# Antibody substitutions against a Myb/SANT-like protein

The target is a Myb/SANT-like DNA-binding domain-containing protein from Rhizophagus irregularis.

Target sequence: MAALVPFVPPPPPPFQWTINAARQLIAERRNLHQQFERIANRHHVNAWTIIANRVFAATGFAATSRQCSTKWNTLKRGYENLSRIINNNDDDILIISPNSFNRACFANMNDEFWLQTGNYY

Starting antibody Fv, numbered sequentially along each chain: VH: QVQLVQSGAEVRKPGASTKVSCKASGYTLTSHDMHWVRQAPGQGLEWMGIIDHEIDLTTYAQKLQGRVTMTRDTSTSTVYMELSSLRSEDTAVYYCARGIRYTYDPEDNIDYWGQGTLVTVSS VL: QSVLTQPSSVSGTPGQRVTISCSGSSSNIKFVLINWYQQLPGTAPKLLIYGNKYRPSGVPDRFSGSKSGTSASLAISGLQSEDEADYYCAADPLVLLKAVFGGGTKLTVL

Predicted starting complex, target first:
């Protein structure tokens, strides 16, 4: 006898990054960092398109250039919050556990490559 | 009350595998990370790996990579550690330990350890 | 890869203050929080200090932790005979999802 579950078509899956895709996004953003420093902001969408294509090629995870740039910004904020927590010796600040996604990506970002300025060669 | 109860002592031959279980009670298994730690006779503590509570991501100590697998079964509230290609230097007491969380709840800041499982590797 | 170095032993007399050091072998100790564990003979370890300096409920305030630069320290004031144990520092996996224990320090109460 089949399970008595009402037939309701499933909702479309929400767009959710996997850890593997997020780690690849970080790696591809690192690979293009000098380009981001040297091209005008209006052209950054072209670099994000290259990143989106490389993430798909490496992981099969399909994301648009905007989804990639948005995810990168949330990853940076998550990293910066964790880094502040680790380096804070202030007795008045309560440490609150970070979410596991940001934990899983922290080591991939602790070279802080986006804070390093390249030479103008 | 939080309790971690491990499977009993084992004797294994070199080259075999061992799988130690850790049954959790008194809390929801997925609310805290689970670690495995071992201690060879007369030696210090050695961290073996972790299962992240939320996303089930495992991370293993580099020297054990490729030989250790940690899994969990939330339906039985049980965590497992399997170590393969055993050597005599793997003789140790193996502990599961509930990781802490940084929250306002003081219960979340207390670690809990299993009683330990002696695994002896001898020919 | 993190390596945490502790002295093999320290000693003190009842009522005194002792400290146990824990130093990183590399500059990456800045990205870890340090925990301290007590292991009484024949027992599982017990957490004394987490997140460099916080005490779990039930740990007396005579135990204190600190971290500066590439080193961390556990201080025990008002030393008591029941404090005789092995003490381990460890990198908390909060951030890196990796941990490591120091080699351990045997505290003897004279």
């Amino acid at each position: 006898m089949a399970a008595l579950v009402p037939f309701v078509p499933p909702p479309p899956p929400p767009f959710q990054w996997t850890i593997n895709a997020a780690r690849q996004l970080i790696a591809e953003r690192r690979n293009l960092h000098q380009q981001f420093e040297r091209i005008a902001n209006r052209h950054h969408v072209n670099a994000w398109t290259i990143i989106a294509n490389r993430v798909f090629a490496a992981t099969g995870f399909a994301a648009t250039s905007r989804q990639c740039s948005t995810k990168w910004n949330t990853l940076k904020r998550g990293y910066e919050n964790l880094s502040r927590i680790i380096n804070n010796n202030d007795d008045d600040i309560l440490i609150i556990s970070p979410n596991s996604f940001n934990r899983a990506c922290f080591a991939n970002m602790n070279d802080e490559f986006w804070l390093q300025t390249g030479n103008y060669y | 009350q939080v309790q971690l109860v491990q499977s009993g002592a084992e004797v294994r031959k070199p080259g075999a595998s061992t799988k130690v279980s850790c049954k959790a009670s008194g809390y929801t298994l997925t609310s805290h990370d689970m670690h495995w730690v071992r201690q060879a006779p007369g030696q210090g503590l050695e961290w073996m790996g972790i299962i992240d509570h939320e996303i089930d991501l495992t991370t293993y100590a580099q020297k054990l990579q490729g030989r250790v697998t940690m899994t969990r079964d939330t339906s039985t509230s049980t965590v497992y550690m399997e170590l393969s290609s055993l050597r005599s230097e793997d003789t140790a007491v193996y502990y599961c330990a509930r990781g802490i969380r940084y929250t306002y709840d003081p219960e979340d800041n207390i670690d809990y350890w299993g009683q330990g499982t002696l695994v002896t590797v001898s020919s | 890869q993190s390596v945490l170095t502790q002295p093999s032993s320290v000693s003190g007399t009842p009522g005194q203050r002792v400290t146990i050091s824990c130093s990183g072998s590399s500059s990456n100790i800045k990205f870890v929080l340090i925990n301290w564990y007590q292991q009484l003979p024949g027992t599982a370890p017990k957490l004394l200090i987490y997140g460099n300096k916080y005490r779990p409920s039930g740990v007396p305030d005579r135990f204190s932790g600190s971290k500066s630069g590439t080193s961390a320290s556990l201080a025990i004031s008002g030393l008591q005979s029941e404090d005789e144990a092995d003490y381990y520092c460890a990198a908390d996996p909060l951030v890196l999802l990796k941990a490591v224990f120091g080699g351990g320090t045997k505290l003897t109460v004279l």

All structures and binding effects here are a model's predictions, not measurements.

1. Light-chain Leu97 in CDR-L3 rests against target Arg103. Does valine in its place hold the target more firmly than the starting design does?

Result: No, about as firmly in the prediction, so leucine stays. Valine only grazes target Ala107, but light-chain Leu96 takes up contact with Arg103, which may compensate.

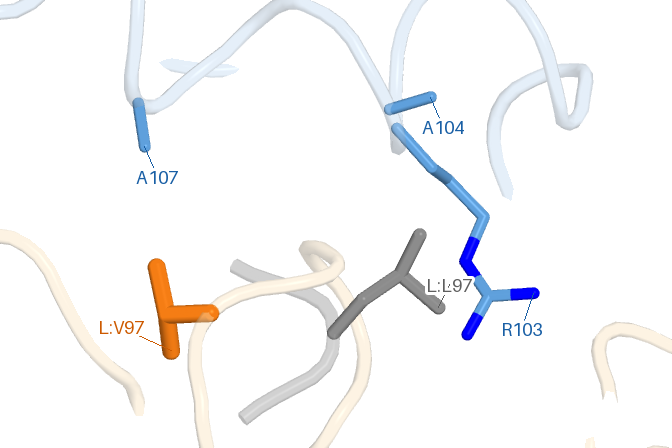
Valine in place of light-chain Leu97 near target Arg103, Ala104 and Ala107, with the old side chain gray, the new orange and target residues blue. Dashes in these pictures mark polar contacts in a single prediction; some don't hold up in repeat predictions, and the text doesn't count them.

2. Light-chain Val95 in CDR-L3 meets the target's helical Leu82, Ile86 and Phe106. Is leucine in its place affinity-enhancing, affinity-reducing or neutral?

Result: Predicted affinity-enhancing, and this becomes the best design so far. Leucine keeps those partners, reaches target Tyr79 and forms a backbone hydrogen bond with Ala107. Its extra length probably fills this hydrophobic patch better.

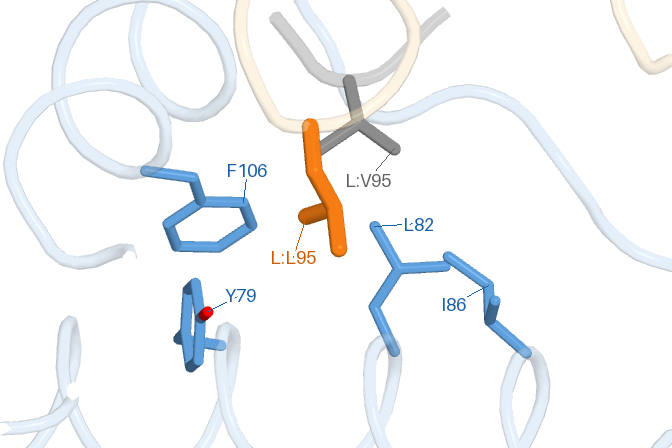
Leucine in place of light-chain Val95, with target Tyr79, Leu82, Ile86 and Phe106.

3. Light-chain Leu33 in CDR-L1 touches target Ile86 and Ile95. How does phenylalanine in its place look for binding?

Result: Unremarkable, with predicted binding about unchanged, so leucine stays. The ring keeps Ile86 and trades Ile95 for target Leu94, apparently an even exchange of hydrophobic contacts.

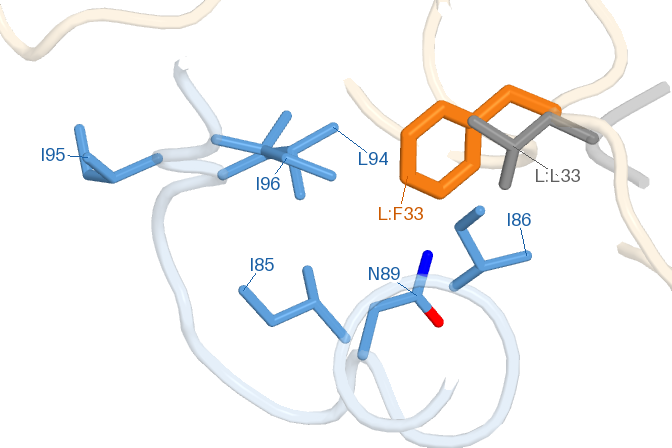
Phenylalanine in place of light-chain Leu33, with target Ile86, Leu94 and Ile95.

4. Heavy-chain His53 in CDR-H2 brushes target Ser100 and Arg103, while heavy-chain Tyr104 in CDR-H3 lies against target Leu94 and Ile96. Is phenylalanine in place of His53, with valine in place of Tyr104, an upgrade?

Result: No, a large predicted downgrade, and both are dropped. The model cannot place this mutant reliably. Valine may be too short to cover the target's loop, though either substitution could be responsible.

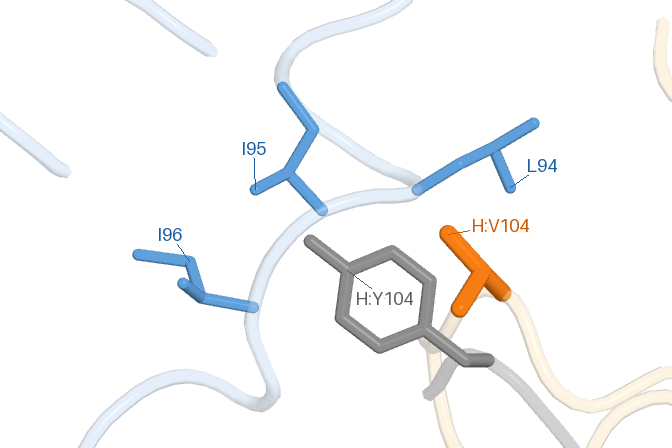
Valine in place of heavy-chain Tyr104, with target Leu94, Ile95 and Ile96.

5. Heavy-chain Leu57 in CDR-H2 contacts target Ala104, and light-chain Tyr54 in CDR-L2 skims target Asp90 and Ile93. How does glutamate in place of Leu57, with tryptophan in place of Tyr54, change binding?

Result: It sharply erodes predicted binding, and neither is kept. Tryptophan meets target Asp91 and Leu94, but glutamate leaves Ala104 and scarcely reaches target Arg23. Heavy-chain Asp52 and Glu54 lose their hydrogen bonds to target Ser100. Another negative charge may unsettle this acidic CDR, but tryptophan could share the blame.

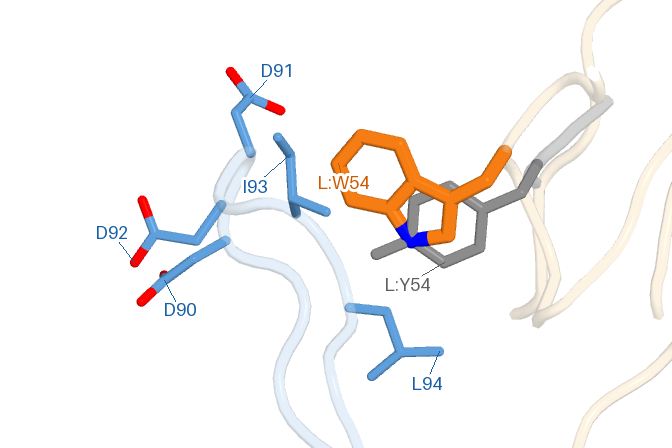
Tryptophan in place of light-chain Tyr54, with target Asp90 through Leu94.

6. Heavy-chain Asp52 hydrogen-bonds to target Ser100 and forms a salt bridge with Arg103, which light-chain Pro93 grazes. Does glutamate in place of Asp52, with aspartate in place of Pro93, bind more firmly than the best design so far?

Result: No, far less firmly in the model, which finds no dependable pose, and both are discarded. Charge alone seems insufficient near Arg103: glutamate may overreach, or losing proline may loosen CDR-L3.

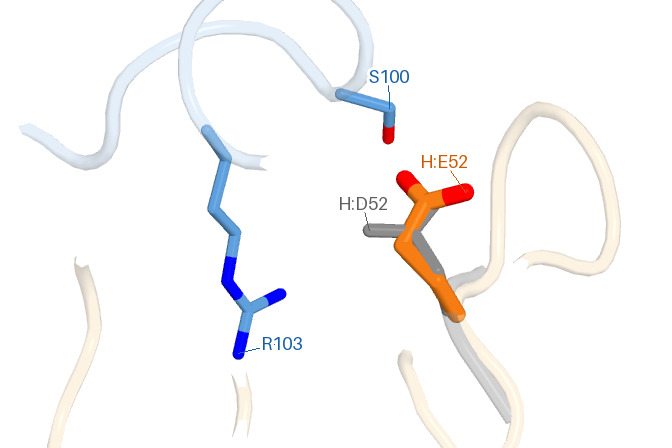
Glutamate in place of heavy-chain Asp52, overlaid on the earlier pose, with target Ser100 and Arg103.

7. Heavy-chain Leu57 touches target Ala104, and light-chain Leu94 touches target Ile86, Ser97 and Pro98. How should isoleucine in place of Leu57, with phenylalanine in place of Leu94, be classified?

Result: Strongly affinity-reducing in the prediction, so both leucines stay. Isoleucine meets target Ile19, while phenylalanine contacts Pro98 and Arg103, with a backbone hydrogen bond to the latter. Heavy-chain Tyr102 loses much of its hold on target Ile95 through Ser97. The new ring may crowd that loop, although its effect is not isolated.

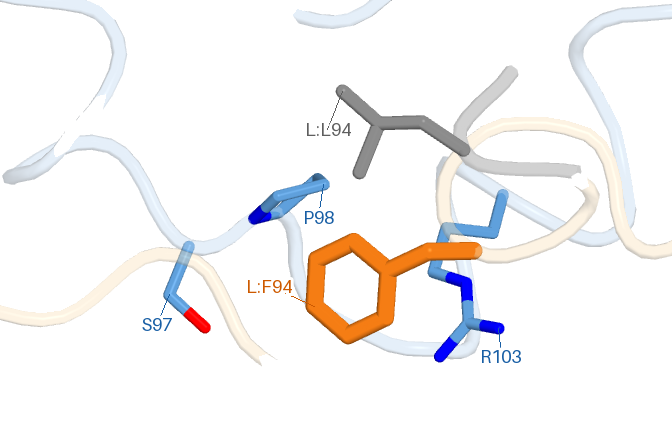
Phenylalanine in place of light-chain Leu94, with the old binder overlaid on the new pose, near target Ser97, Pro98 and Arg103.

8. Light-chain Leu33 contacts target Ile86 and Ile95, and light-chain Leu95 sits against target Tyr79, Leu82, Ile86 and Phe106. How does valine in place of Leu33, with phenylalanine in place of Leu95, look?

Result: Very poor for predicted binding, and neither is retained. No trustworthy pose emerges. Phenylalanine may overfill the patch, valine may leave a gap, or both.

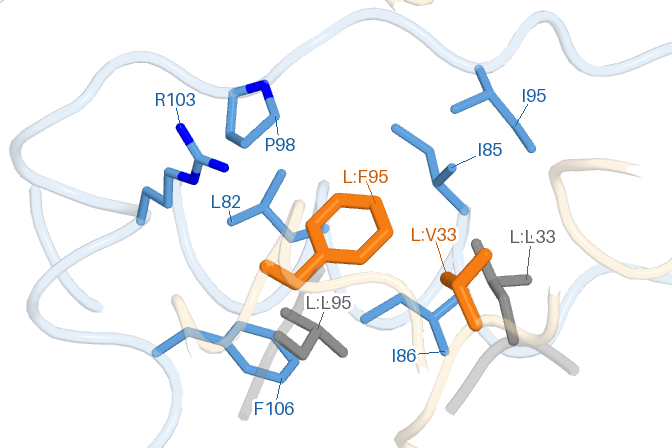
Phenylalanine in place of light-chain Leu95 and valine in place of light-chain Leu33, with target Leu82, Ile86, Ile95 and Phe106.

9. Light-chain Leu33 rests on target Ile86 and Ile95, while light-chain Tyr54 brushes target Asp90 and Ile93. Is phenylalanine in place of Leu33, with threonine in place of Tyr54, an upgrade?

Result: No, a predicted downgrade, and both are set aside. Phenylalanine keeps only Ile86, threonine grazes Ile93, and light-chain Lys53 loses packing against target Asn89. Phenylalanine alone was neutral, so the smaller threonine, or the combination, is the likely cause.

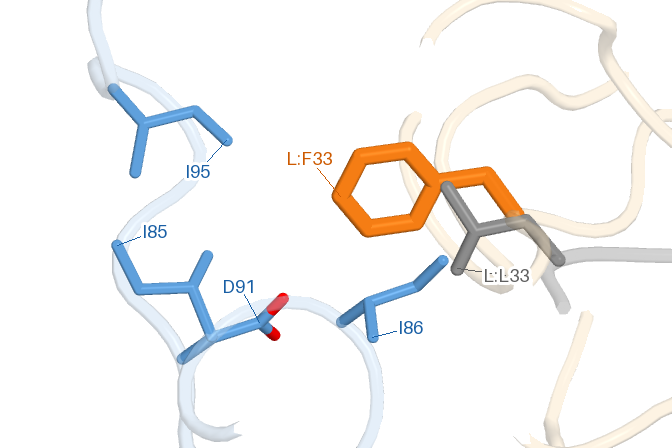
Phenylalanine in place of light-chain Leu33, with target Ile85, Ile86, Asp91 and Ile95.

10. In CDR-L1, light-chain Phe31 touches target Asn87 and Glu112, and light-chain Leu33 touches target Ile86 and Ile95. How does proline in place of Phe31, with tryptophan in place of Leu33, change binding?

Result: It severely erodes predicted binding, and both are dropped. The model settles on no convincing pose. Proline could distort the CDR backbone, and tryptophan could be too bulky.

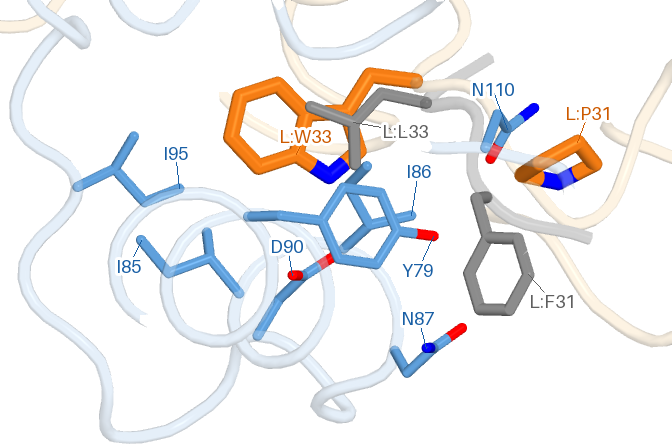
Proline in place of light-chain Phe31 and tryptophan in place of light-chain Leu33, with target Ile86, Asn87, Ile95 and Asn110.

11. Heavy-chain Tyr102 in CDR-H3 lies along target Ile95, Ile96 and Ser97, hydrogen-bonding to Ser97 through its backbone. Does glutamate in its place hold the target more firmly?

Result: No, much less firmly by prediction, so tyrosine stays. The mutant has no reliable pose. A charged carboxylate is presumably a poor replacement for a ring covering hydrophobic side chains.

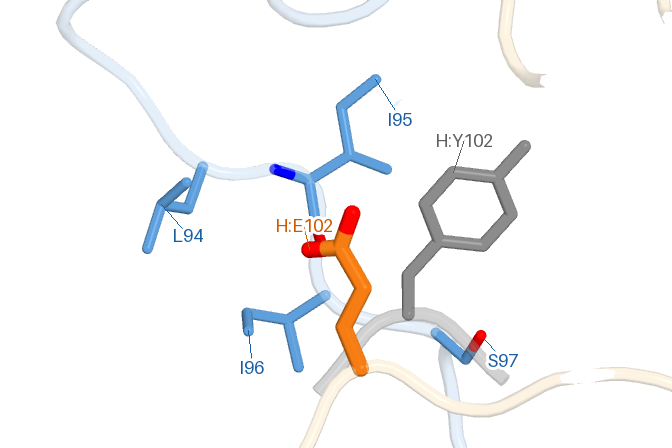
Glutamate in place of heavy-chain Tyr102, overlaid on the earlier pose, with target Leu94 through Ser97.

12. Heavy-chain Tyr104 covers target Leu94 and Ile96. Light-chain Leu95 contacts target Tyr79, Leu82, Ile86 and Phe106 and hydrogen-bonds to the Ala107 backbone. Does arginine in place of Tyr104, with isoleucine in place of Leu95, enhance affinity, reduce it or neither?

Result: It reduces predicted affinity, and neither is kept. Arginine hardly reaches Leu94, while isoleucine loses Tyr79 and Ala107, leaving the contacts valine had. Both losses plausibly matter.

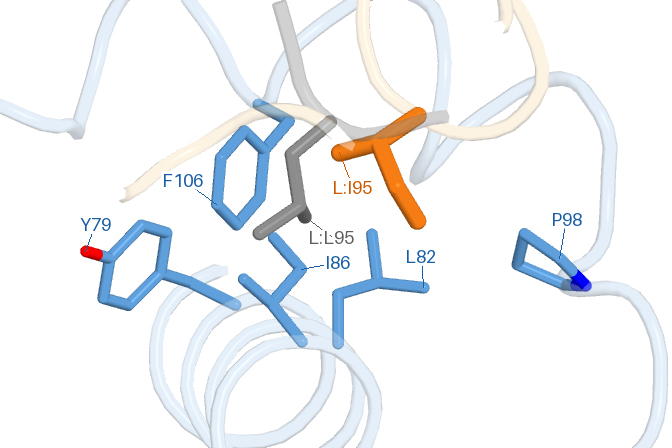
Isoleucine in place of light-chain Leu95, with target Tyr79, Leu82, Ile86, Pro98 and Phe106.

13. Light-chain Lys53 hydrogen-bonds to target Asn89 and forms a salt bridge with Asp91, while light-chain Leu97 rests on target Arg103. How does glutamine in place of Lys53, with tyrosine in place of Leu97, look?

Result: Poor, as predicted binding deteriorates, and both are discarded. Tyrosine keeps Arg103 and adds target Ala104, but glutamine only skims Asn89, Asp90 and Asp91. Losing a positive charge beside this acidic loop is a plausible cause, though not tested alone.

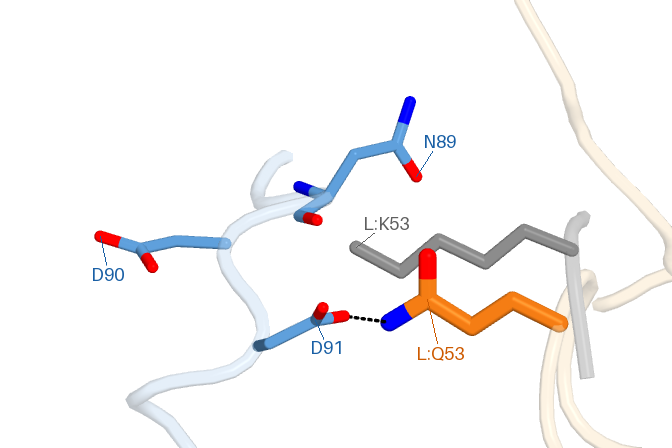
Glutamine in place of light-chain Lys53, with target Asn89, Asp90 and Asp91.

14. Light-chain Lys30 in CDR-L1 grazes target Asn87 and Glu112, and light-chain Leu94 contacts target Ile86, Ser97 and Pro98. Is arginine in place of Lys30, with isoleucine in place of Leu94, an upgrade?

Result: Yes, a predicted upgrade, and the pair gives the best design so far. Arginine forms a salt bridge with Glu112. Isoleucine keeps Pro98 and makes a backbone hydrogen bond to target Arg103. Heavy-chain Tyr102 gains a backbone bond with target Ile96, though some contacts with Ser100 disappear. Arginine's longer reach may help, but the credit cannot be divided.

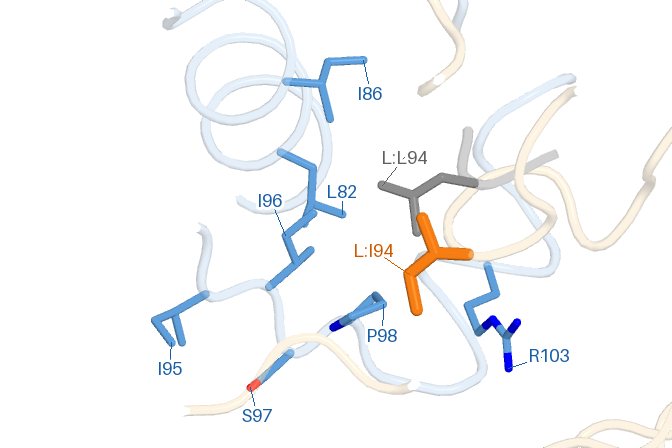
Isoleucine in place of light-chain Leu94, with target Ile86, Ser97, Pro98 and Arg103.

15. Heavy-chain Ile110 in CDR-H3 makes no lasting contact with the target. How does valine in its place change binding?

Result: It erodes predicted binding, so isoleucine stays. Valine also makes no steady contact, and small shifts elsewhere do not explain the loss. Isoleucine may support the CDR's shape.

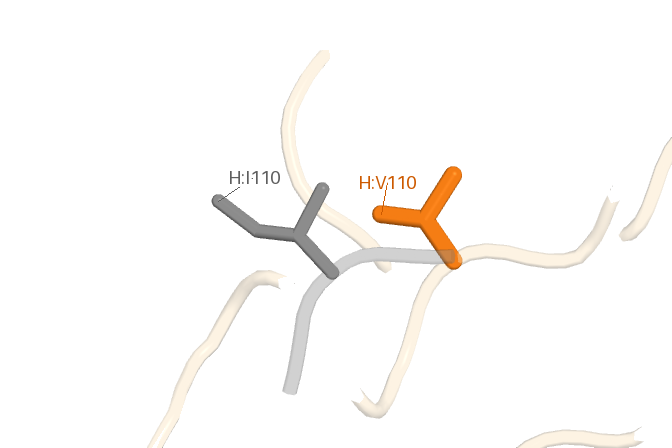
Valine in place of heavy-chain Ile110, with no target residue close enough to draw.

16. Light-chain Phe31 now lies against target Phe106 and Asn110, and light-chain Leu96 against target Phe106 and Ala107. Does asparagine in place of Phe31, with phenylalanine in place of Leu96, bind more firmly?

Result: Yes, more firmly in the model, making this the best design so far. Asparagine hydrogen-bonds to target Tyr79, Ser83, Asn87 and Asn110 and touches Ile86 and Phe106. Phenylalanine keeps leucine's partners and adds Asn110. The amide seems to satisfy polar groups that a phenyl ring cannot, although either substitution may contribute.

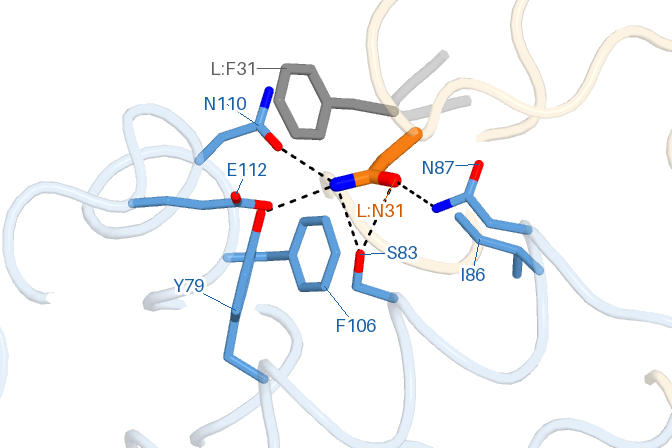
Asparagine in place of light-chain Phe31, with target Tyr79, Ser83, Asn87 and Asn110.

17. Heavy-chain Tyr104 now covers target Ile93 and Ile95, while light-chain Gly51 in CDR-L2 has no steady contact. How should leucine in place of Tyr104, with tyrosine in place of Gly51, be classified?

Result: Strongly affinity-reducing by prediction, and neither is kept. The pose shifts: the new tyrosine meets Ile95, leucine loses steady contact, and heavy-chain Tyr102 releases target Ile96. Bulk replacing glycine may displace the loop, or leucine may cover it too poorly.

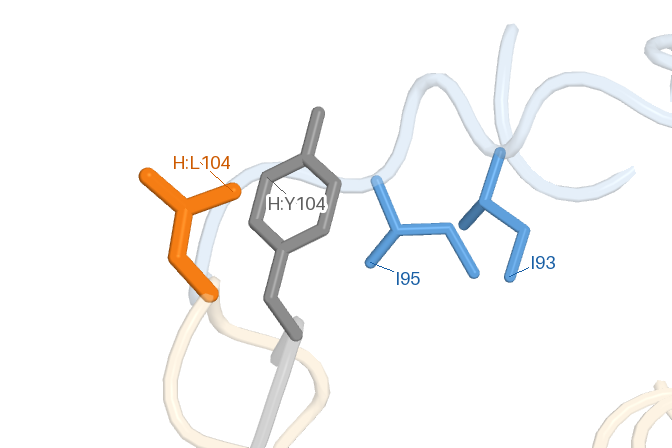
Leucine in place of heavy-chain Tyr104, with target Ile93 and Ile95.

The best design overall is mutant 16, carrying light-chain Arg30, Asn31, Ile94, Leu95 and Phe96. Its predicted binding is far better than the starting design's, with moderate confidence in the modelled interface.

Final sequence: VH: QVQLVQSGAEVRKPGASTKVSCKASGYTLTSHDMHWVRQAPGQGLEWMGIIDHEIDLTTYAQKLQGRVTMTRDTSTSTVYMELSSLRSEDTAVYYCARGIRYTYDPEDNIDYWGQGTLVTVSS VL: QSVLTQPSSVSGTPGQRVTISCSGSSSNIRNVLINWYQQLPGTAPKLLIYGNKYRPSGVPDRFSGSKSGTSASLAISGLQSEDEADYYCAADPILFLKAVFGGGTKLTVL

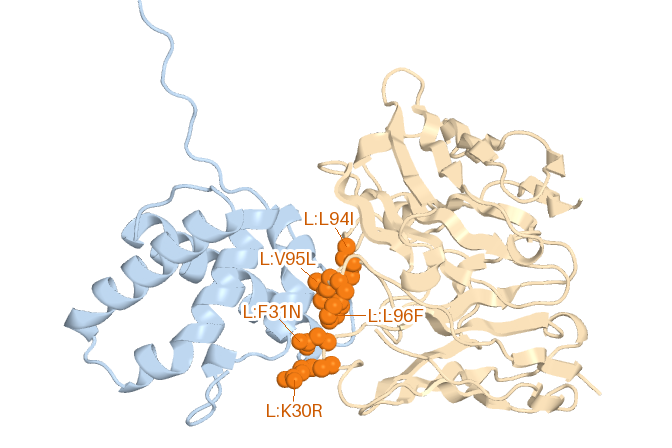
The final complex, with the target pale blue, the binder pale orange and side chains that differ from the start as orange spheres.

Against the target's helices, the predictions favor leucine at light-chain 95 on Leu82, Ile86 and Phe106, the only gain traced to a single substitution. As parts of successful pairs, they favor light-chain Asn31 among the polar side chains, Arg30 beside target Glu112, Ile94 on target Pro98 and Phe96 on target Phe106.

Along the target's hydrophobic loop, Ile93 through Ile96, they favor tyrosines at heavy-chain 102 and 104. They also favor keeping heavy-chain Asp33 and Asp52 against target Arg103, heavy-chain Glu54 at target Ser100, and light-chain Lys53 and Tyr54 near the acidic loop. Light-chain 33 tolerates leucine or phenylalanine, and light-chain 97 leucine or valine.

The clearest things to avoid are glutamate at heavy-chain 102 and shortening heavy-chain Ile110. Replacing heavy-chain Tyr104 or Leu57, or putting rings at light-chain 51, 94 or 95, also fares badly in the predictions, though that evidence comes only from paired substitutions.